User: The target is a PqqD family protein from Eubacteriales: MKLSPNFLIHVQDDEHLLIPVSDAKFSGVVRGNKTFGAIISCLKDETTEEGIVESLKAQFEGADEEVIKADVAKALSELRKIEAITD
The starting nanobody, numbered sequentially, is: QVKLEESGGGSVQTGGSLRLTCAASGRDASDMPYGWFRQAPGKEREFVSGIGKDGIPTGYADSVKGRFTISRDNAKNTVDLQMNSLKPEDTAIYYCAAFRYHPGTIVSFWIYYWGQGTQVTVSS

Predicted structure:
Amino acid sequence: MKLSPNFLIHVQDDEHLLIPVSDAKFSGVVRGNKTFGAIISCLKDETTEEGIVESLKAQFEGADEEVIKADVAKALSELRKIEAITD
Amino acid sequence: QVKLEESGGGSVQTGGSLRLTCAASGRDASDMPYGWFRQAPGKEREFVSGIGKDGIPTGYADSVKGRFTISRDNAKNTVDLQMNSLKPEDTAIYYCAAFRYHPGTIVSFWIYYWGQGTQVTVSS
């Protein structure tokens, strides 16, 4: 899986934004915290859900693996609904 | 997915009034808070007004307080912005927005849905 080419990543004032380009069917913006930003950064290249979880474990020490898995799964599910992820 | 369509934009003279309407459709359109945002040429998009699911306004930007009124009609799935005493600095594209918050233990994000926008031009 990777980020759809119809979306751009932008970081402003500690906010991590996912912004659709003109060809995206989704009309809006996604705004997330630093950990959301880490997820969408992983999606710049081909990856897996497991690969994203391992990257977050390395970046956010002290977070429970099951918590990371649950939050990543929810974020990816919502991003698929707006067609932000391609396989 | 929610779809938003703005209408009611146009050109008016300073001191004039416009009423913008946002028509919302899609699953859960009536179960989300809404807002109006605006973006003038060369400027960042700024908050104008918000309204909760209960129809109670959540706030107004200081620059529009006392001049603009947000309201919603759940039977019609519409959100309106009544704009009075318009000034040249109110010239912008006005966007209707709907909001969905996704809390997580460590990952939190908001999905904002935007309409296409409606142009408001206020001449001196």

Expert: All structures and binding outcomes here come from computation, and none from measurement.

User: The first mutant has H102→V, I106→L and W110→E in the nanobody's CDR3. On the target, H102 touches K74 and E78, I106 touches T35 and V67, and W110 pairs backbones with R31. What happens?

Expert: Predicted binding is about the same, so the parent sequence stays. L106 leaves target T35, but the backbone hydrogen bonds persist, which may explain the tolerance.

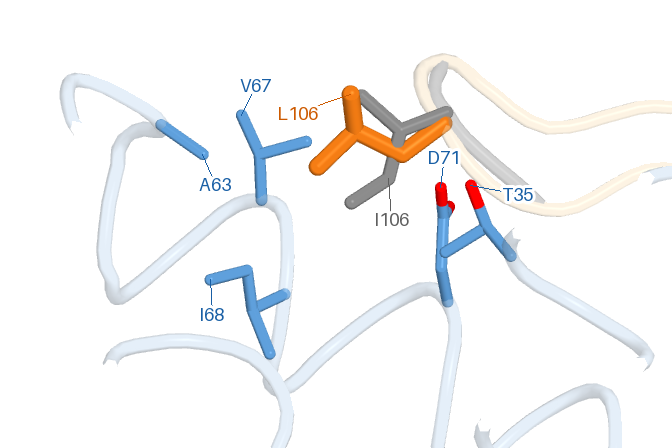
I106→L near target T35 and V67, with the old side chain gray, the new one orange and target residues blue. Each close-up shows one of several predicted models, with close polar atoms joined by dashes; the discussion ignores those that don't recur across predictions.

User: What about S108→N, W110→E and Y112→L? S108 hydrogen-bonds to target N33, W110 to R31, and Y112 lies against V29 and R31.

Expert: Predicted binding is stronger, and this becomes the parent sequence. N108 keeps the bonds to N33, L112 touches only V29, and E110 forms a salt bridge with R31. Charge pairing may help, though the previous mutant had E110 without that bridge.

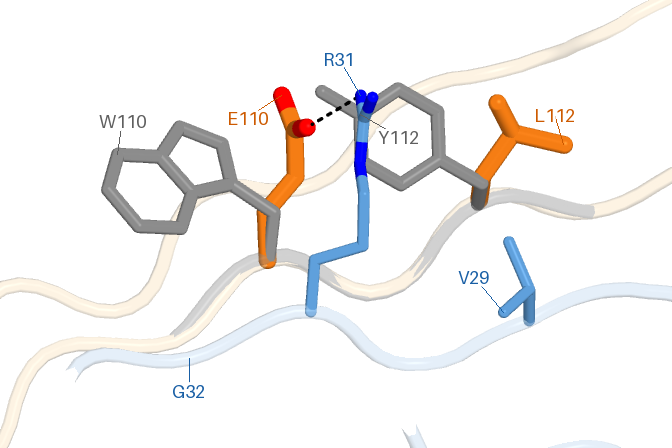
Y112→L and W110→E beside target V29 and R31.

User: Next are I106→V, F109→L and E110→I. I106 meets the target's helices, F109 sits among V30, F36, A75 and E78, and E110 pairs with R31.

Expert: Predicted binding is far weaker, with no reliable placement on the target. Shrinking two hydrophobic side chains while removing a salt bridge may cost too much.

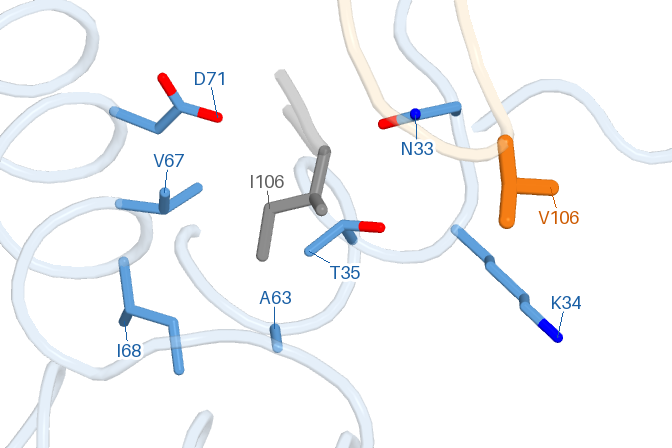
I106→V, overlaid on the parent's pose, near target T35 and V67.

User: And N108→D, F109→W and Y113→D? N108 bonds to target N33, F109 occupies its pocket, and Y113 rests on F26.

Expert: This gives much weaker predicted binding and no trustworthy complex. Tryptophan could crowd the pocket, and aspartate is a poor partner for F26's ring.

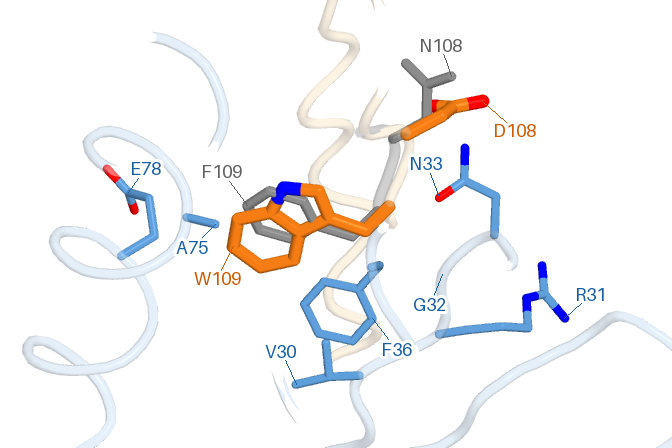
F109→W and N108→D near target N33 and F36.

User: How about G104→S, F109→G and Y113→F? G104 grazes target D71 and K74, while the two rings meet the pocket and F26.

Expert: The position of the nanobody becomes uncertain, and predicted binding is far weaker. Glycine would empty the pocket, making it the likeliest cause.

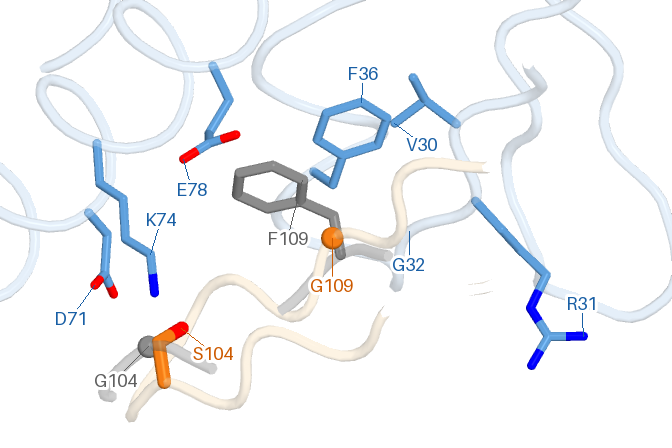
F109→G and G104→S near target F36 and K74.

User: What do V107→L, E110→P and Y113→T do? V107 nestles among target T35, F36, I39 and D71, E110 pairs with R31, and Y113 touches F26.

Expert: Predicted binding is much weaker, without a dependable structure. Proline lacks the backbone NH used in strand pairing, and leucine may overfill the valine's site.

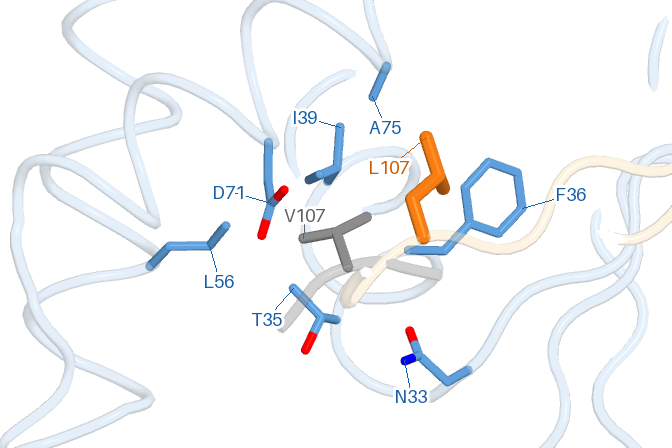
V107→L among target T35, F36 and I39.

User: Take I106→N, F109→L and Y113→I, whose current partners include target V67, F36 and F26, respectively.

Expert: No convincing complex emerges, and predicted binding is far weaker. Three hydrophobic contacts change together, so their effects cannot be separated.

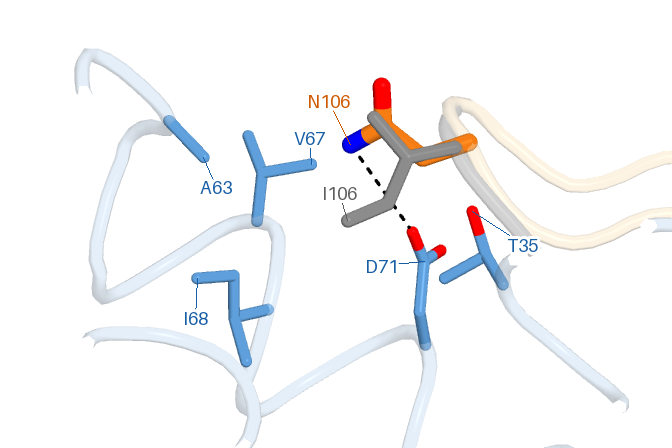
I106→N near target V67 and I68.

User: What of G104→L, T105→S and Y113→N? G104 brushes target D71 and K74, T105 touches V67, and Y113 meets F26.

Expert: Predicted binding is weaker. L104 now lies against D71 and K74, but nanobody residues 105 and 106 lose V67, and N113 only skims F26. The lost hydrophobic contact probably outweighs the gain.

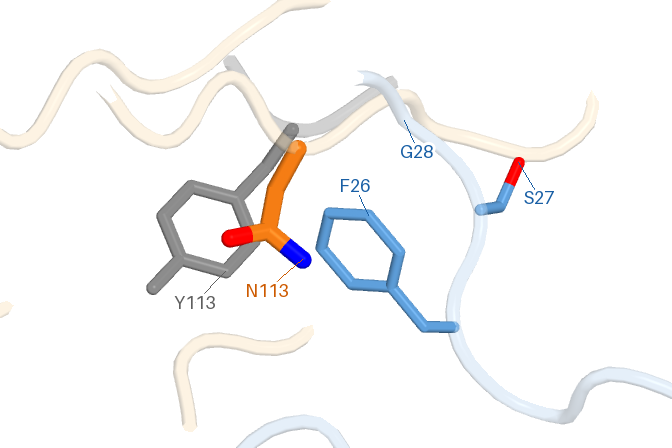
Y113→N beside target F26.

User: And R27→Q in CDR1, with I106→V and N108→G? R27 is near the target's like-charged K81, I106 reaches T35, V67 and I68, and N108 bonds to N33.

Expert: The result is weaker predicted binding, although the charge repulsion goes. V106 misses I68, and the nanobody's P103 loses its backbone bond to K74. G108 keeps its bonds but may loosen the loop.

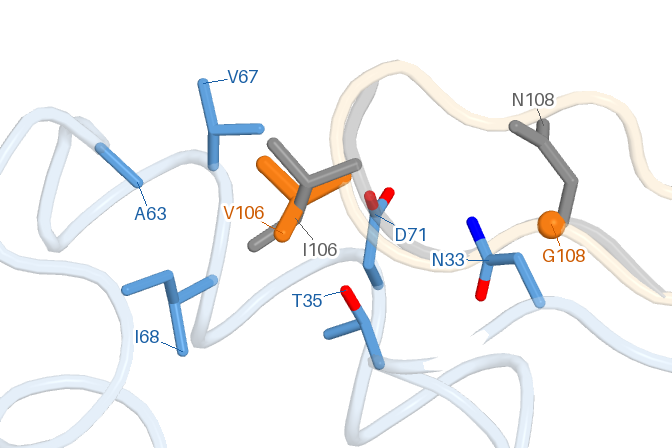
I106→V and N108→G near target N33 and I68.

User: Consider K53→S in CDR2, I106→L and L112→M. K53 has no lasting contact, I106 touches target T35, V67 and I68, and L112 touches V29.

Expert: With stronger predicted binding, this becomes the parent sequence. S53 stays clear of the target, L106 keeps its backbone bonds but leans only on V67, and M112 still meets V29. These contacts do not explain the gain.

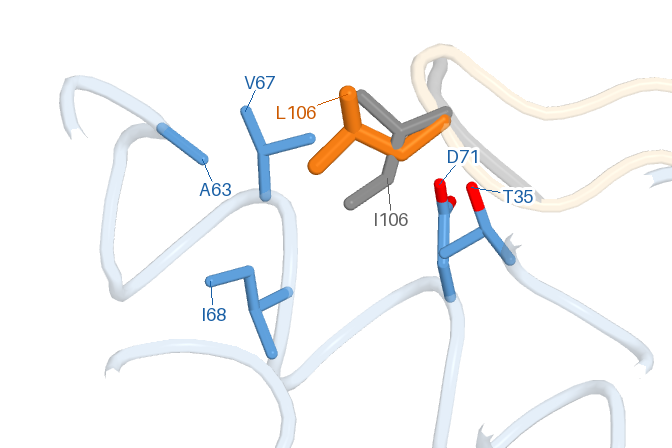
I106→L near target T35, V67 and I68.

User: What about D31→E in CDR1, H102→I and M112→Y? The nanobody's D31 has no stable partner, H102 touches target E78, and M112 touches V29.

Expert: Predicted binding is weaker, even though I102 adds K74 and Y112 hydrogen-bonds to target R31. The reason is unclear, but a ring at 112 may fit less well than a flexible chain.

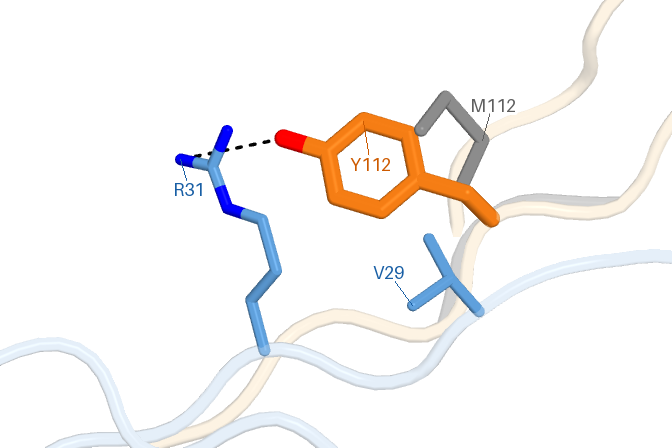
M112→Y beside target V29 and R31.

User: How do H102→D, L106→I and Y113→I fare? The present residues touch target E78, V67 and F26, respectively.

Expert: They give far weaker predicted binding. I106 regains T35 and I113 still meets F26. D102 forms a salt bridge with K74 but also sits near E78, where repulsion may contribute.

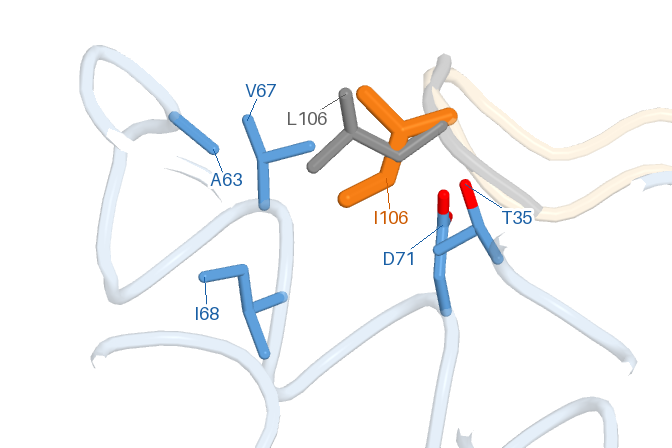
L106→I near target T35 and V67.

User: Then R27→Q, T105→N and E110→Y? R27 is near target K81, T105 contacts V67 and D71, and E110 now has only its backbone bond to R31.

Expert: Predicted binding is essentially unchanged, and the parent sequence stays. N105 keeps both partners, and Y110 lies against R31 with the backbone bond intact, so a negative charge seems dispensable there.

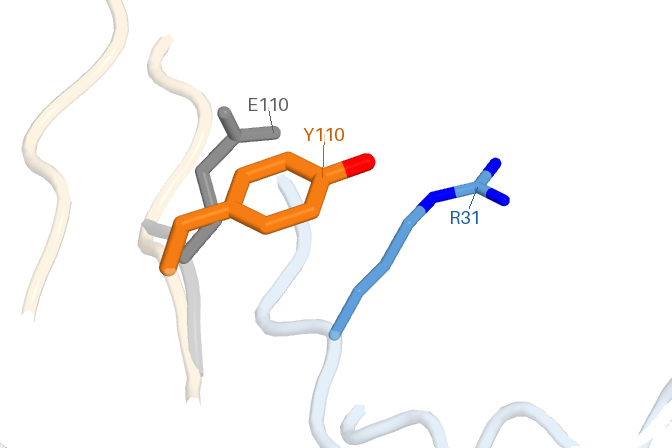
E110→Y beside target R31.

User: And N108→H, F109→R and I111→V? N108 bonds to target N33, F109 fills the pocket, and I111 touches F26 and V30.

Expert: Predicted binding is much weaker, with no credible docked structure. Burying arginine's charge beside V30 and F36 is a plausible cause.

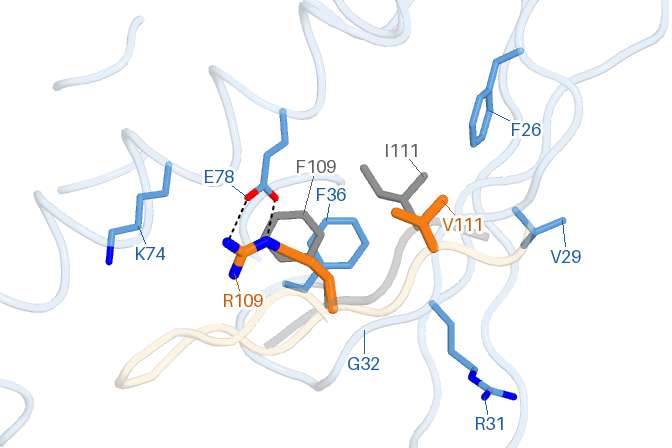
F109→R and I111→V near target F26 and F36.

User: What happens with R27→E, L106→H and Y113→V, currently next to target K81, V67 and F26?

Expert: Little changes in predicted binding, so the parent sequence remains. E27 forms no salt bridge, H106 loses V67 but keeps its backbone bonds, and V113 still touches F26. Neither leucine at 106 nor a ring at 113 appears essential.

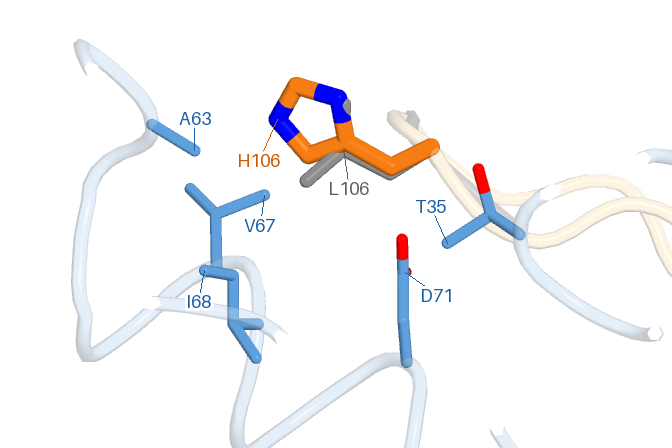
L106→H near target V67 and D71.

User: How about P103→Q, L106→S and M112→W? P103's backbone bonds to target K74, L106 touches V67, and M112 touches V29.

Expert: Here predicted binding is weaker. Q103 loses K74, S106 trades V67 for another hydrogen bond to D71, and W112 keeps V29. Losing proline's rigidity may unsettle the loop.

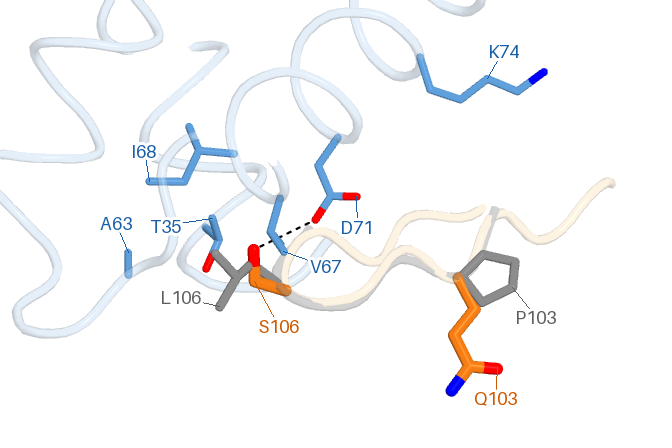
L106→S and P103→Q near target D71 and K74.

User: What of H102→K, N108→S and F109→L? H102 touches target E78, N108 bonds to N33, and F109 spans V30, F36, A75 and E78.

Expert: Weaker predicted binding results, despite a salt bridge from K102 to E78. S108 keeps its bonds, but L109 no longer reaches E78, suggesting that leucine underfills the pocket.

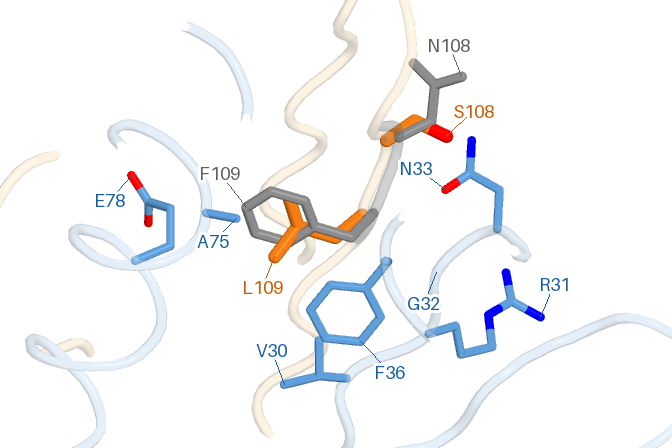
F109→L and N108→S near target N33, F36 and E78.

User: And R27→K, L106→Y and I111→Q? R27 is near target K81, L106 touches V67, and I111 rests on F26 and V30.

Expert: Predicted binding is far weaker. K27 has no lasting contact, and Y106 adds A63, I68 and a hydrogen bond to D64's backbone. Q111 only grazes F26 and V30, so a polar group on this hydrophobic patch probably hurts.

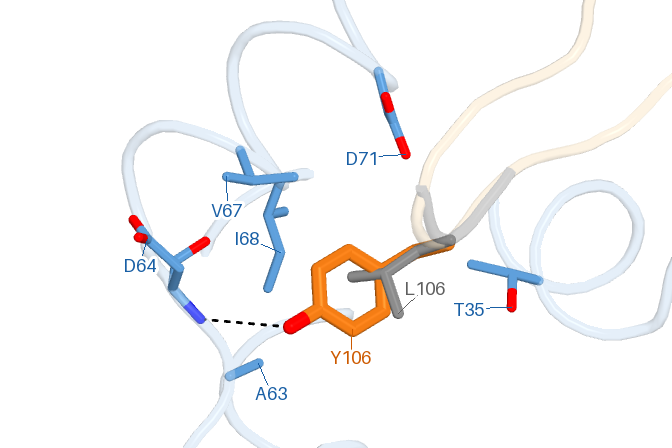
L106→Y near target A63, D64 and I68.

User: Which design is best overall, and what does this target want?

Expert: The best carries K53→S, I106→L, S108→N, W110→E and Y112→M. Its predicted binding is stronger than the start's, with moderate confidence in the interface: QVKLEESGGGSVQTGGSLRLTCAASGRDASDMPYGWFRQAPGKEREFVSGIGSDGIPTGYADSVKGRFTISRDNAKNTVDLQMNSLKPEDTAIYYCAAFRYHPGTLVNFEIMYWGQGTQVTVSS

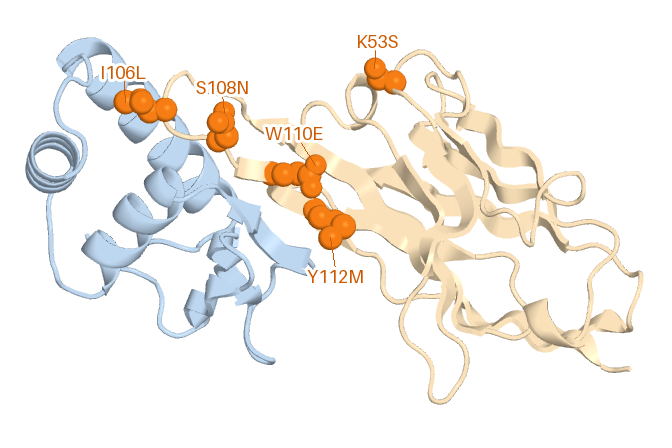
The whole final complex, with the target pale blue, the nanobody pale orange and its changed side chains as orange spheres.

The predictions favor a CDR3 that runs along the target's strand, with nanobody residues 108, 110, 112 and framework W114 pairing backbones with target N33, R31, V29 and S27. The backbone at 105 to 107 also bonds to target D71.

Since mutations always come in groups, side-chain preferences are inferences. The clearest is phenylalanine at 109, in the pocket of target V30, F36, A75 and E78: every mutant replacing it has weaker predicted binding. The predictions also favor keeping P103, compact V107 against target F36 and I39, and hydrophobic I111 against F26 and V30. Leucine suits 106, asparagine 108, and methionine or leucine 112, while 110 accepts glutamate or an aromatic ring.

They disfavor proline in the paired strand, polar residues at 111 or 113, and aspartate at 102 beside target E78. An added salt bridge or hydrogen bond does not reliably strengthen predicted binding.